User: The target is sperm flagellar protein 1 from Culicinae mosquitoes, possibly a single domain of it, and the binder is a nanobody.

Target sequence: MPNSPYPVLSPEERDTVLQWVHKFKLSSPIKKLSRDMSDGVLVAEIVHQLFPRLVDLHNYTRGFSIARKLDNWETLNRKVFKKLELGLTPEVIHAIASGQPGAVDVVLLEILMRVDTAAERP

Starting binder: EVQLVESGGGVVQPGGSLRLSCAASGFTFSTYRMYWYRQAAGIERELIASIYFNGLTFYVDSVKGRFTISRDNSENTMYLQMNSLRAEDTGLYYCAARGSLIGIGGGPDYWGQGTLVTVSS

This is the structural model for those sequences.
Amino acid sequence: MPNSPYPVLSPEERDTVLQWVHKFKLSSPIKKLSRDMSDGVLVAEIVHQLFPRLVDLHNYTRGFSIARKLDNWETLNRKVFKKLELGLTPEVIHAIASGQPGAVDVVLLEILMRVDTAAERP
Amino acid sequence: EVQLVESGGGVVQPGGSLRLSCAASGFTFSTYRMYWYRQAAGIERELIASIYFNGLTFYVDSVKGRFTISRDNSENTMYLQMNSLRAEDTGLYYCAARGSLIGIGGGPDYWGQGTLVTVSS
Repeated sequence: MPNSPYPVLSPEERDTVLQWVHKFKLSSPIKKLSRDMSDGVLVAEIVHQLFPRLVDLHNYTRGFSIARKLDNWETLNRKVFKKLELGLTPEVIHAIASGQPGAVDVVLLEILMRVDTAAERP
Repeated sequence: EVQLVESGGGVVQPGGSLRLSCAASGFTFSTYRMYWYRQAAGIERELIASIYFNGLTFYVDSVKGRFTISRDNSENTMYLQMNSLRAEDTGLYYCAARGSLIGIGGGPDYWGQGTLVTVSS
């Protein structure tokens, strides 16, 4: 078994993430989370809809290069995830930017869990 | 000094019910994800149910509708109500805990020692 910086979500957990993601209006369709969200832009759009003050979408540029993807995720980590008490490790950021199956799914589930807790408070 | 202690296992006839408990100490229970795993002889340990700190629950298909996971954060205790038990539910049942899904992978941070459930006529 490989030592992965994130667990494999169960089918039920993955279905929960997918249903949640589809509630958001996104700039492009999602066919495969690991590929389509690997540059972080769609995740920035989700977080922008949830926490508009944490995200300026102009900070996130679509791109196919690993350097562009890493920059987007590092910006998300600094401006968003650390404020949600969800600091991503460099290993997780690299896995997501590389399109590793299941990596972004875990981050999305962690965001989902924190949003529900925060949204229920006045 | 983290401890997860399962209890409530035993021998039961098919169609019967059992309620398992997992008493936790040594960590902040209310911020941890909690899991039930089971292991039958000769088979890898399998996740069967989980309950997250925000109340979300997840079940594998083989137990959905028959088993109910719950937690009481004031008592640092998780439960598994098992109804309509079948012979294939026989095995060791483990409590497990995980604080974050992000970081070093490979499963839960803490494990209990297991409680035996035997379903036989």

What is the site like?

Expert: It combines the target's N-terminal loop around Pro5, a loop around Leu88, and helices bearing Glu12, Glu13 and the stretch from Val106 to Arg114. All structures and binding effects here come from computation, not measurement.

User: Would aspartate in place of Arg98, in CDR3, strengthen the binder's grip?

Expert: No, it weakens the predicted grip. The edit reverses a charge, but neither design is placed reliably on the target, so contacts cannot explain the loss.

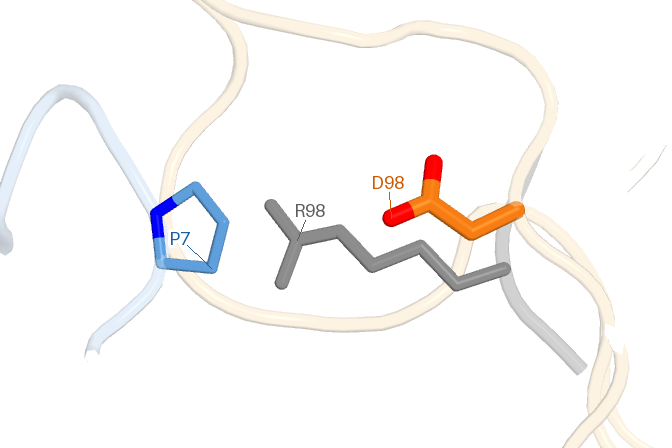
Aspartate (orange) in place of Arg98 (gray), with target Pro7 (blue). Here and below, any dashes link polar atoms that lie close in one sampled model; the text counts only contacts that most of the models share.

User: Do glutamate in place of Arg33, asparagine in place of Tyr59 and glycine in place of Leu101 reduce affinity?

Expert: Yes, predicted affinity decreases. The edits span CDR1, CDR2 and CDR3, and with no trustworthy pose, the cause stays open.

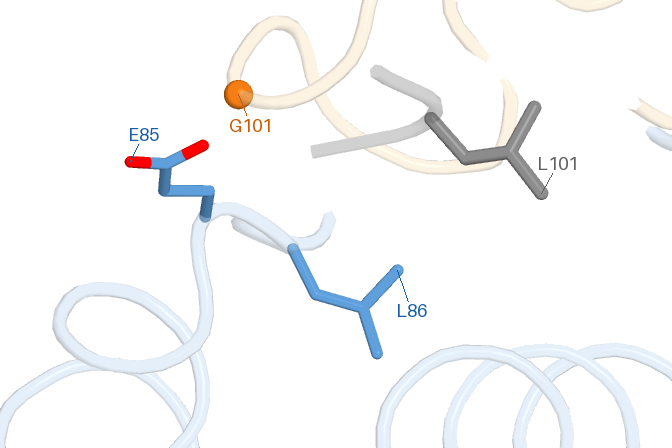
Glycine in place of Leu101, with target Glu85 and Leu86, the old binder overlaid on the new pose.

User: Should a variant with leucine in place of Arg33, arginine in place of Phe58 and phenylalanine in place of Gly103 bind worse than the running best?

Expert: Yes, it is expected to bind worse. Again all three loops change together, and the docking is too uncertain to interpret.

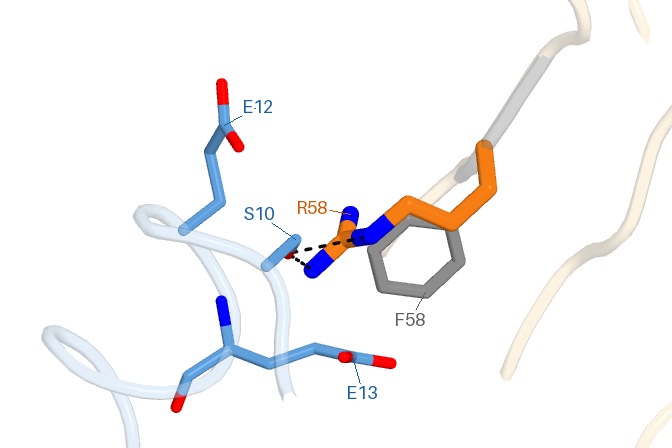
Arginine in place of Phe58, with target Ser10, Glu12 and Glu13, the old binder overlaid on the new pose.

User: Would asparagine in place of Tyr52 strengthen the grip?

Expert: No, the computed grip weakens, and the start remains the running best. CDR2 may need the aromatic ring, though there is no dependable pose to confirm that.

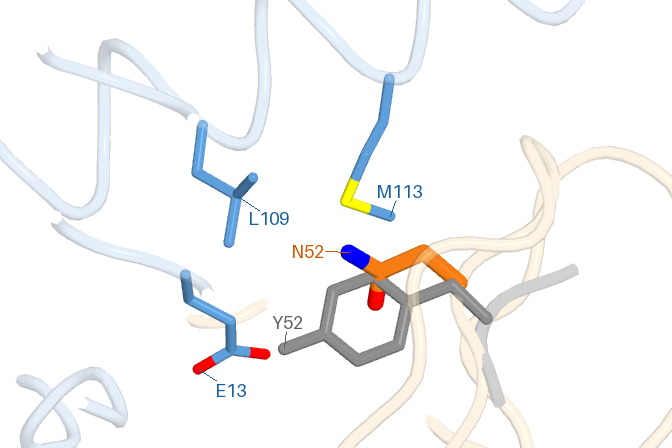
Asparagine in place of Tyr52, with target Glu13, Leu109 and Met113.

User: Does serine in place of Ile104 reduce affinity?

Expert: No, predicted affinity rises sharply, making this the running best. The binder now docks convincingly, with the backbone of CDR3's Ser104 hydrogen-bonded to that of target Pro5. A small, unbranched side chain may let the two loops approach.

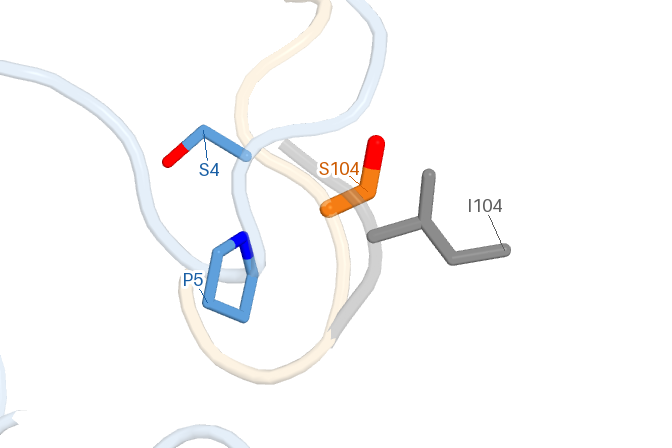
Serine in place of Ile104, with target Ser4 and Pro5.

User: Should a variant with threonine in place of Asn54, isoleucine in place of Gly103 and leucine in place of Gly105 bind worse?

Expert: Yes, far worse in the predictions. The glycines' backbone bonds to target Pro5 and Ser4 disappear as the binder shifts. The isoleucine settles by target Leu86 and Leu88, the leucine by target Val92 and Val106, and CDR2's Thr54 only grazes target Met113, which asparagine rests against. The new hydrophobic contacts apparently cannot make up for the losses.

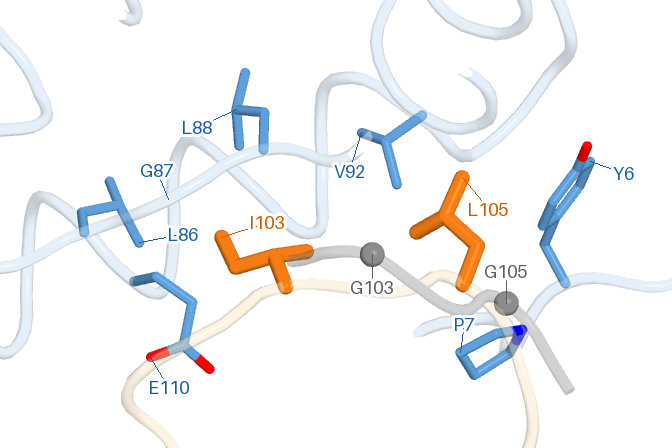
Isoleucine and leucine in place of Gly103 and Gly105, with target Leu86, Leu88 and Val92, the old binder overlaid on the new pose.

User: Would serine in place of Arg33, isoleucine in place of Phe58 and serine in place of Gly103 strengthen the grip?

Expert: Yes, predicted binding strengthens, and all three edits carry forward. Losing Arg33 costs a salt bridge to target Glu110 but may relieve repulsion from target Arg114. Ile58 lies against target Glu12, Glu13 and Thr16, as phenylalanine does, while Ser103 loses the backbone bond to target Pro5. Binder Tyr52, Phe53 and Asn54 gain contacts, but no single edit can take the credit.

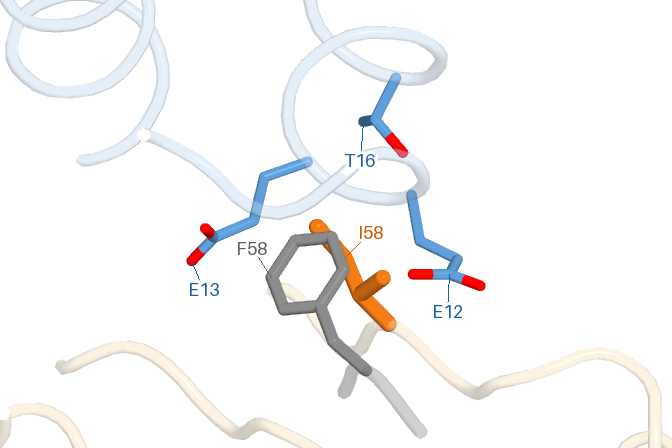
Isoleucine in place of Phe58, with target Glu12, Glu13 and Thr16.

User: Do threonine in place of Asn54, glutamine in place of Ile102 and threonine in place of Ser104 reduce affinity?

Expert: Yes, computed affinity falls steeply. Thr54 keeps a hydrogen bond to the backbone of target Met113 but loses the one to target Leu112. Gln102 bonds to target Gly87 yet gives up isoleucine's packing against target Leu86, Val107 and Glu110, suggesting that this largely greasy patch prefers a nonpolar partner. Position 104 makes little contact either way.

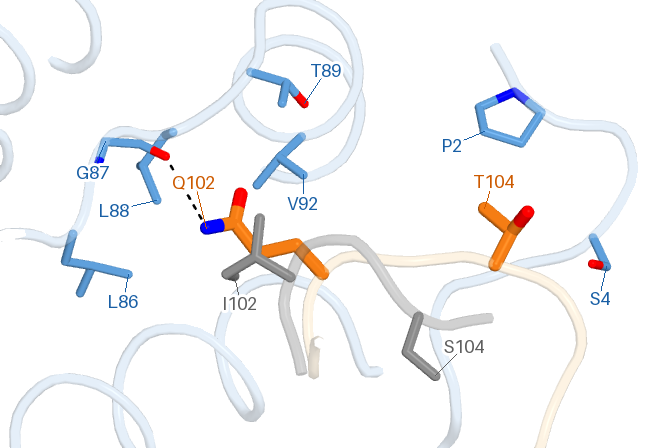
Glutamine and threonine in place of Ile102 and Ser104, with target Ser4, Gly87, Leu88 and Val92.

User: Should a variant with isoleucine in place of Asn54, phenylalanine in place of Leu101 and proline in place of Gly106 bind worse?

Expert: Yes, it is predicted to bind far worse, with no reliable placement. Isoleucine cannot make Asn54's side-chain hydrogen bonds, phenylalanine may crowd Leu101's seat among target Pro7, Val106 and Leu109, and proline may distort CDR3. Any of these could be responsible.

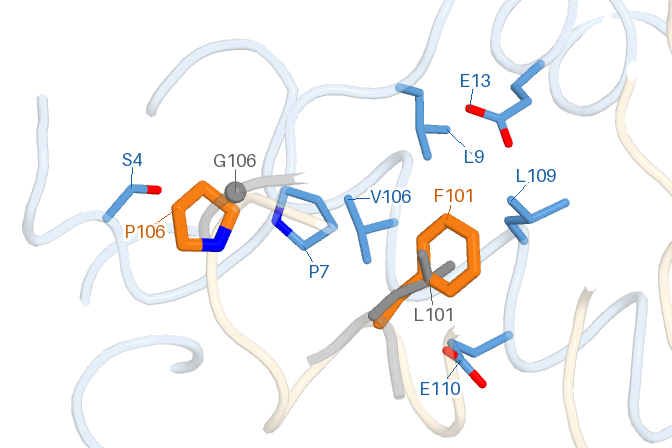
Phenylalanine and proline in place of Leu101 and Gly106, with target Pro7, Val106 and Leu109.

User: Would glycine in place of Ser103 strengthen the grip?

Expert: Yes, it greatly strengthens modelled binding and becomes the running best. Serine only brushes target Pro5, whereas glycine restores the backbone hydrogen bond, and binder Ile102 gains contact with target Thr89. Glycine's flexibility probably permits the required turn, so the earlier trio containing Ser103 likely improves despite that edit.

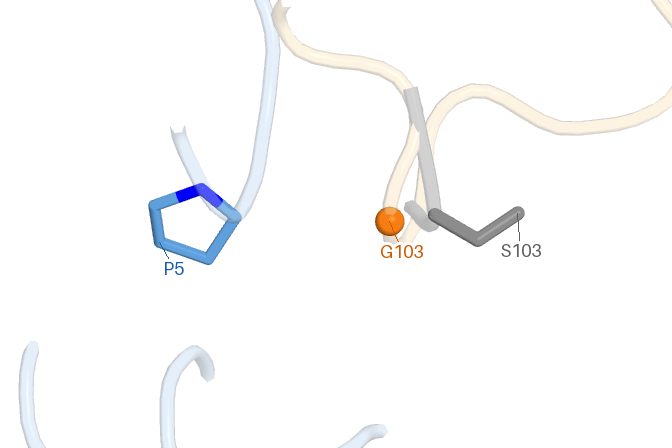
Glycine in place of Ser103, with target Pro5.

User: Does asparagine in place of Ser100 reduce affinity?

Expert: Yes, predicted affinity decreases. This CDR3 position swaps a hydrogen bond with target Glu110 for one with target Arg114. Binder Ile102 gains a backbone bond to that glutamate, but it, Tyr52 and Asn54 lose other contacts. The longer side chain may nudge the interface out of register.

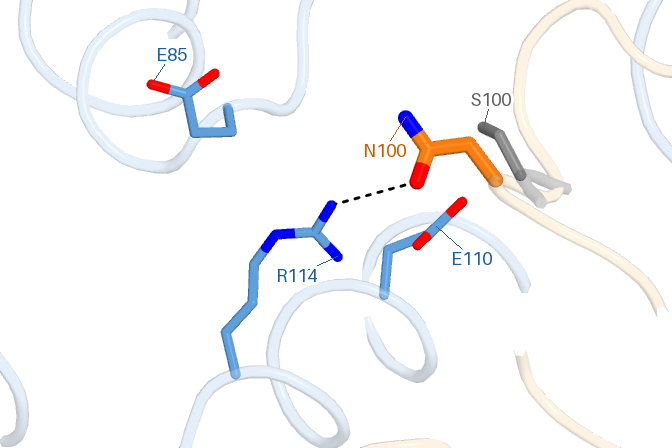
Asparagine in place of Ser100, with target Glu85, Glu110 and Arg114.

User: Should a variant with lysine in place of Leu101, glutamine in place of Ile102 and valine in place of Ser104 bind worse?

Expert: Yes, it is expected to bind far worse. Two well-packed hydrophobic side chains give way to polar ones that scarcely reach the target. The binder shifts, and Val104 takes over much of Ile102's patch around target Leu88 and Val92. The cost of burying polar groups plausibly drives this rearrangement.

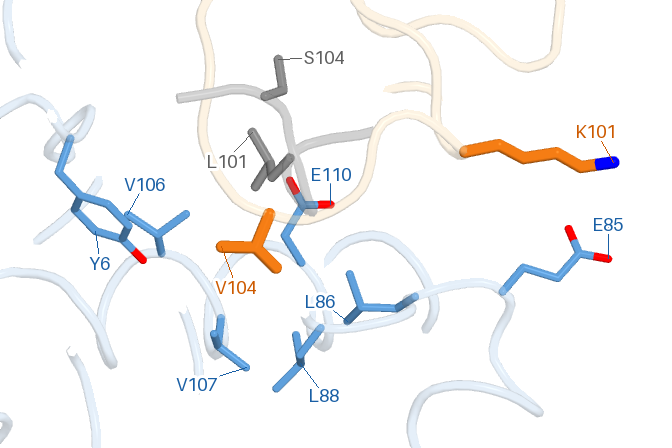
Lysine and valine in place of Leu101 and Ser104, with target Glu85, Leu88 and Val106, the old binder overlaid on the new pose.

User: Would lysine in place of Leu56, phenylalanine in place of Tyr59 and lysine in place of Gly105 strengthen the grip?

Expert: No, the predicted grip is much weaker. As the pose moves, CDR2's position 56 slides from target Leu112 to Met113, and binder Asn54 loses hydrogen bonds. Lys105 lacks glycine's backbone bond to target Ser4, perhaps because a side chain fits poorly there. Position 59 stays peripheral.

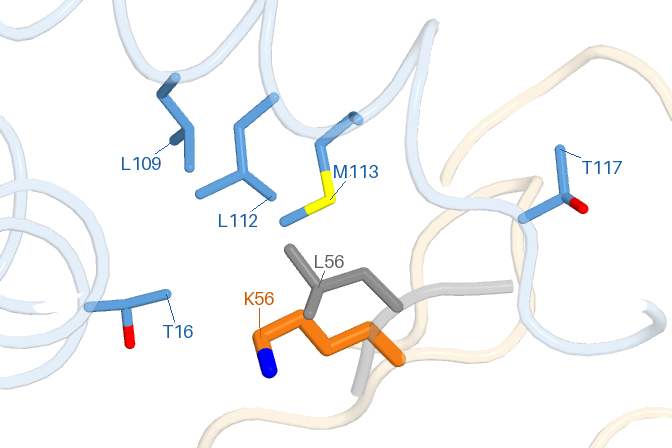
Lysine in place of Leu56, with target Leu112, Met113 and Thr117.

User: Does leucine in place of Ser33 reduce affinity?

Expert: No, computed affinity seems steady, and the running best keeps serine. Leucine rests against target Met113, which serine only skims, and binder Ser104 regains its bond to target Pro5. Binder Tyr52 and Ile102 lose some packing, so the effects may cancel.

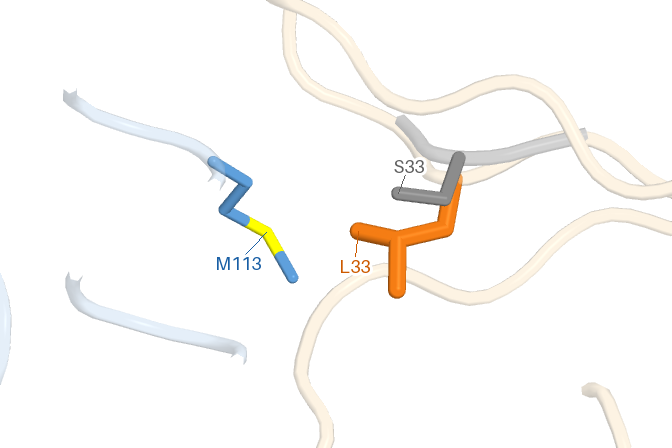
Leucine in place of Ser33, with target Met113.

User: Should a variant with threonine in place of Tyr52, aspartate in place of Asn54 and arginine in place of Leu101 bind worse?

Expert: Yes, predicted binding is far worse, and no credible pose emerges. Threonine probably cannot match tyrosine's reach to target Glu13, Leu109 and Met113. Aspartate lacks asparagine's hydrogen-bond donor, and arginine brings charge to a mostly nonpolar seat. Their separate effects are unknown.

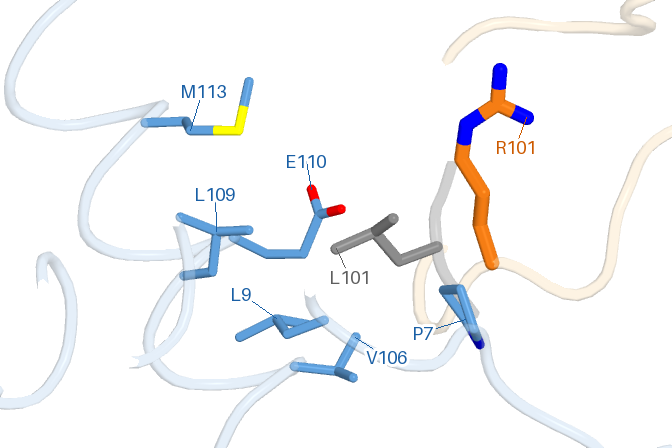
Arginine in place of Leu101, with target Pro7, Val106, Leu109 and Met113.

User: Which design is best overall?

Expert: The one with serine in place of Arg33, isoleucine in place of Phe58 and serine in place of Ile104. It has a confidently modelled interface and is predicted to bind far better than the start.

Its sequence: EVQLVESGGGVVQPGGSLRLSCAASGFTFSTYSMYWYRQAAGIERELIASIYFNGLTIYVDSVKGRFTISRDNSENTMYLQMNSLRAEDTGLYYCAARGSLIGSGGGPDYWGQGTLVTVSS

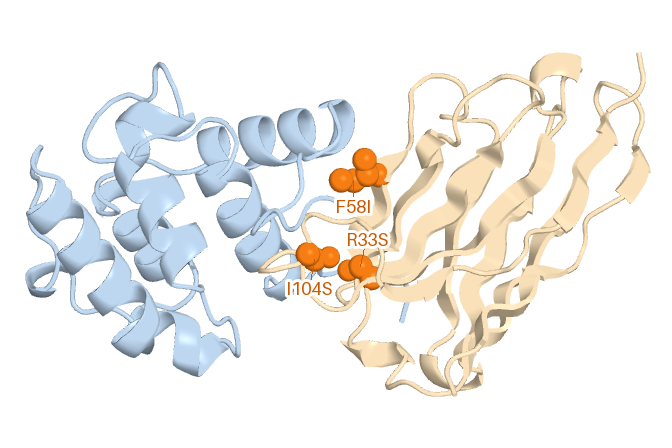
The whole complex, with the target pale blue, the binder pale orange and side chains differing from the start as orange spheres.

User: What does this target want from a binder?

Expert: In CDR3, the predictions favor aliphatic Leu101 and Ile102 against the target's hydrophobic surface, and compact Ser100 bonding to target Glu110. They also favor a small, flexible Gly103, Ser104 and Gly105 stretch, whose backbone pairs with target Ser4 and Pro5. Single edits support positions 100, 103 and 104, while the others rest on contacts and grouped edits.

In CDR2, they favor aromatic Tyr52 and Phe53 around target Met113, Asn54's amide bonding to the nearby target backbone, and nonpolar Leu56 and Ile58 alongside. Binder position 33 accepts serine or leucine. The predictions argue against charged or polar residues at 101 and 102, added bulk from 103 to 105, and giving up Tyr52, Asn54 or Arg98.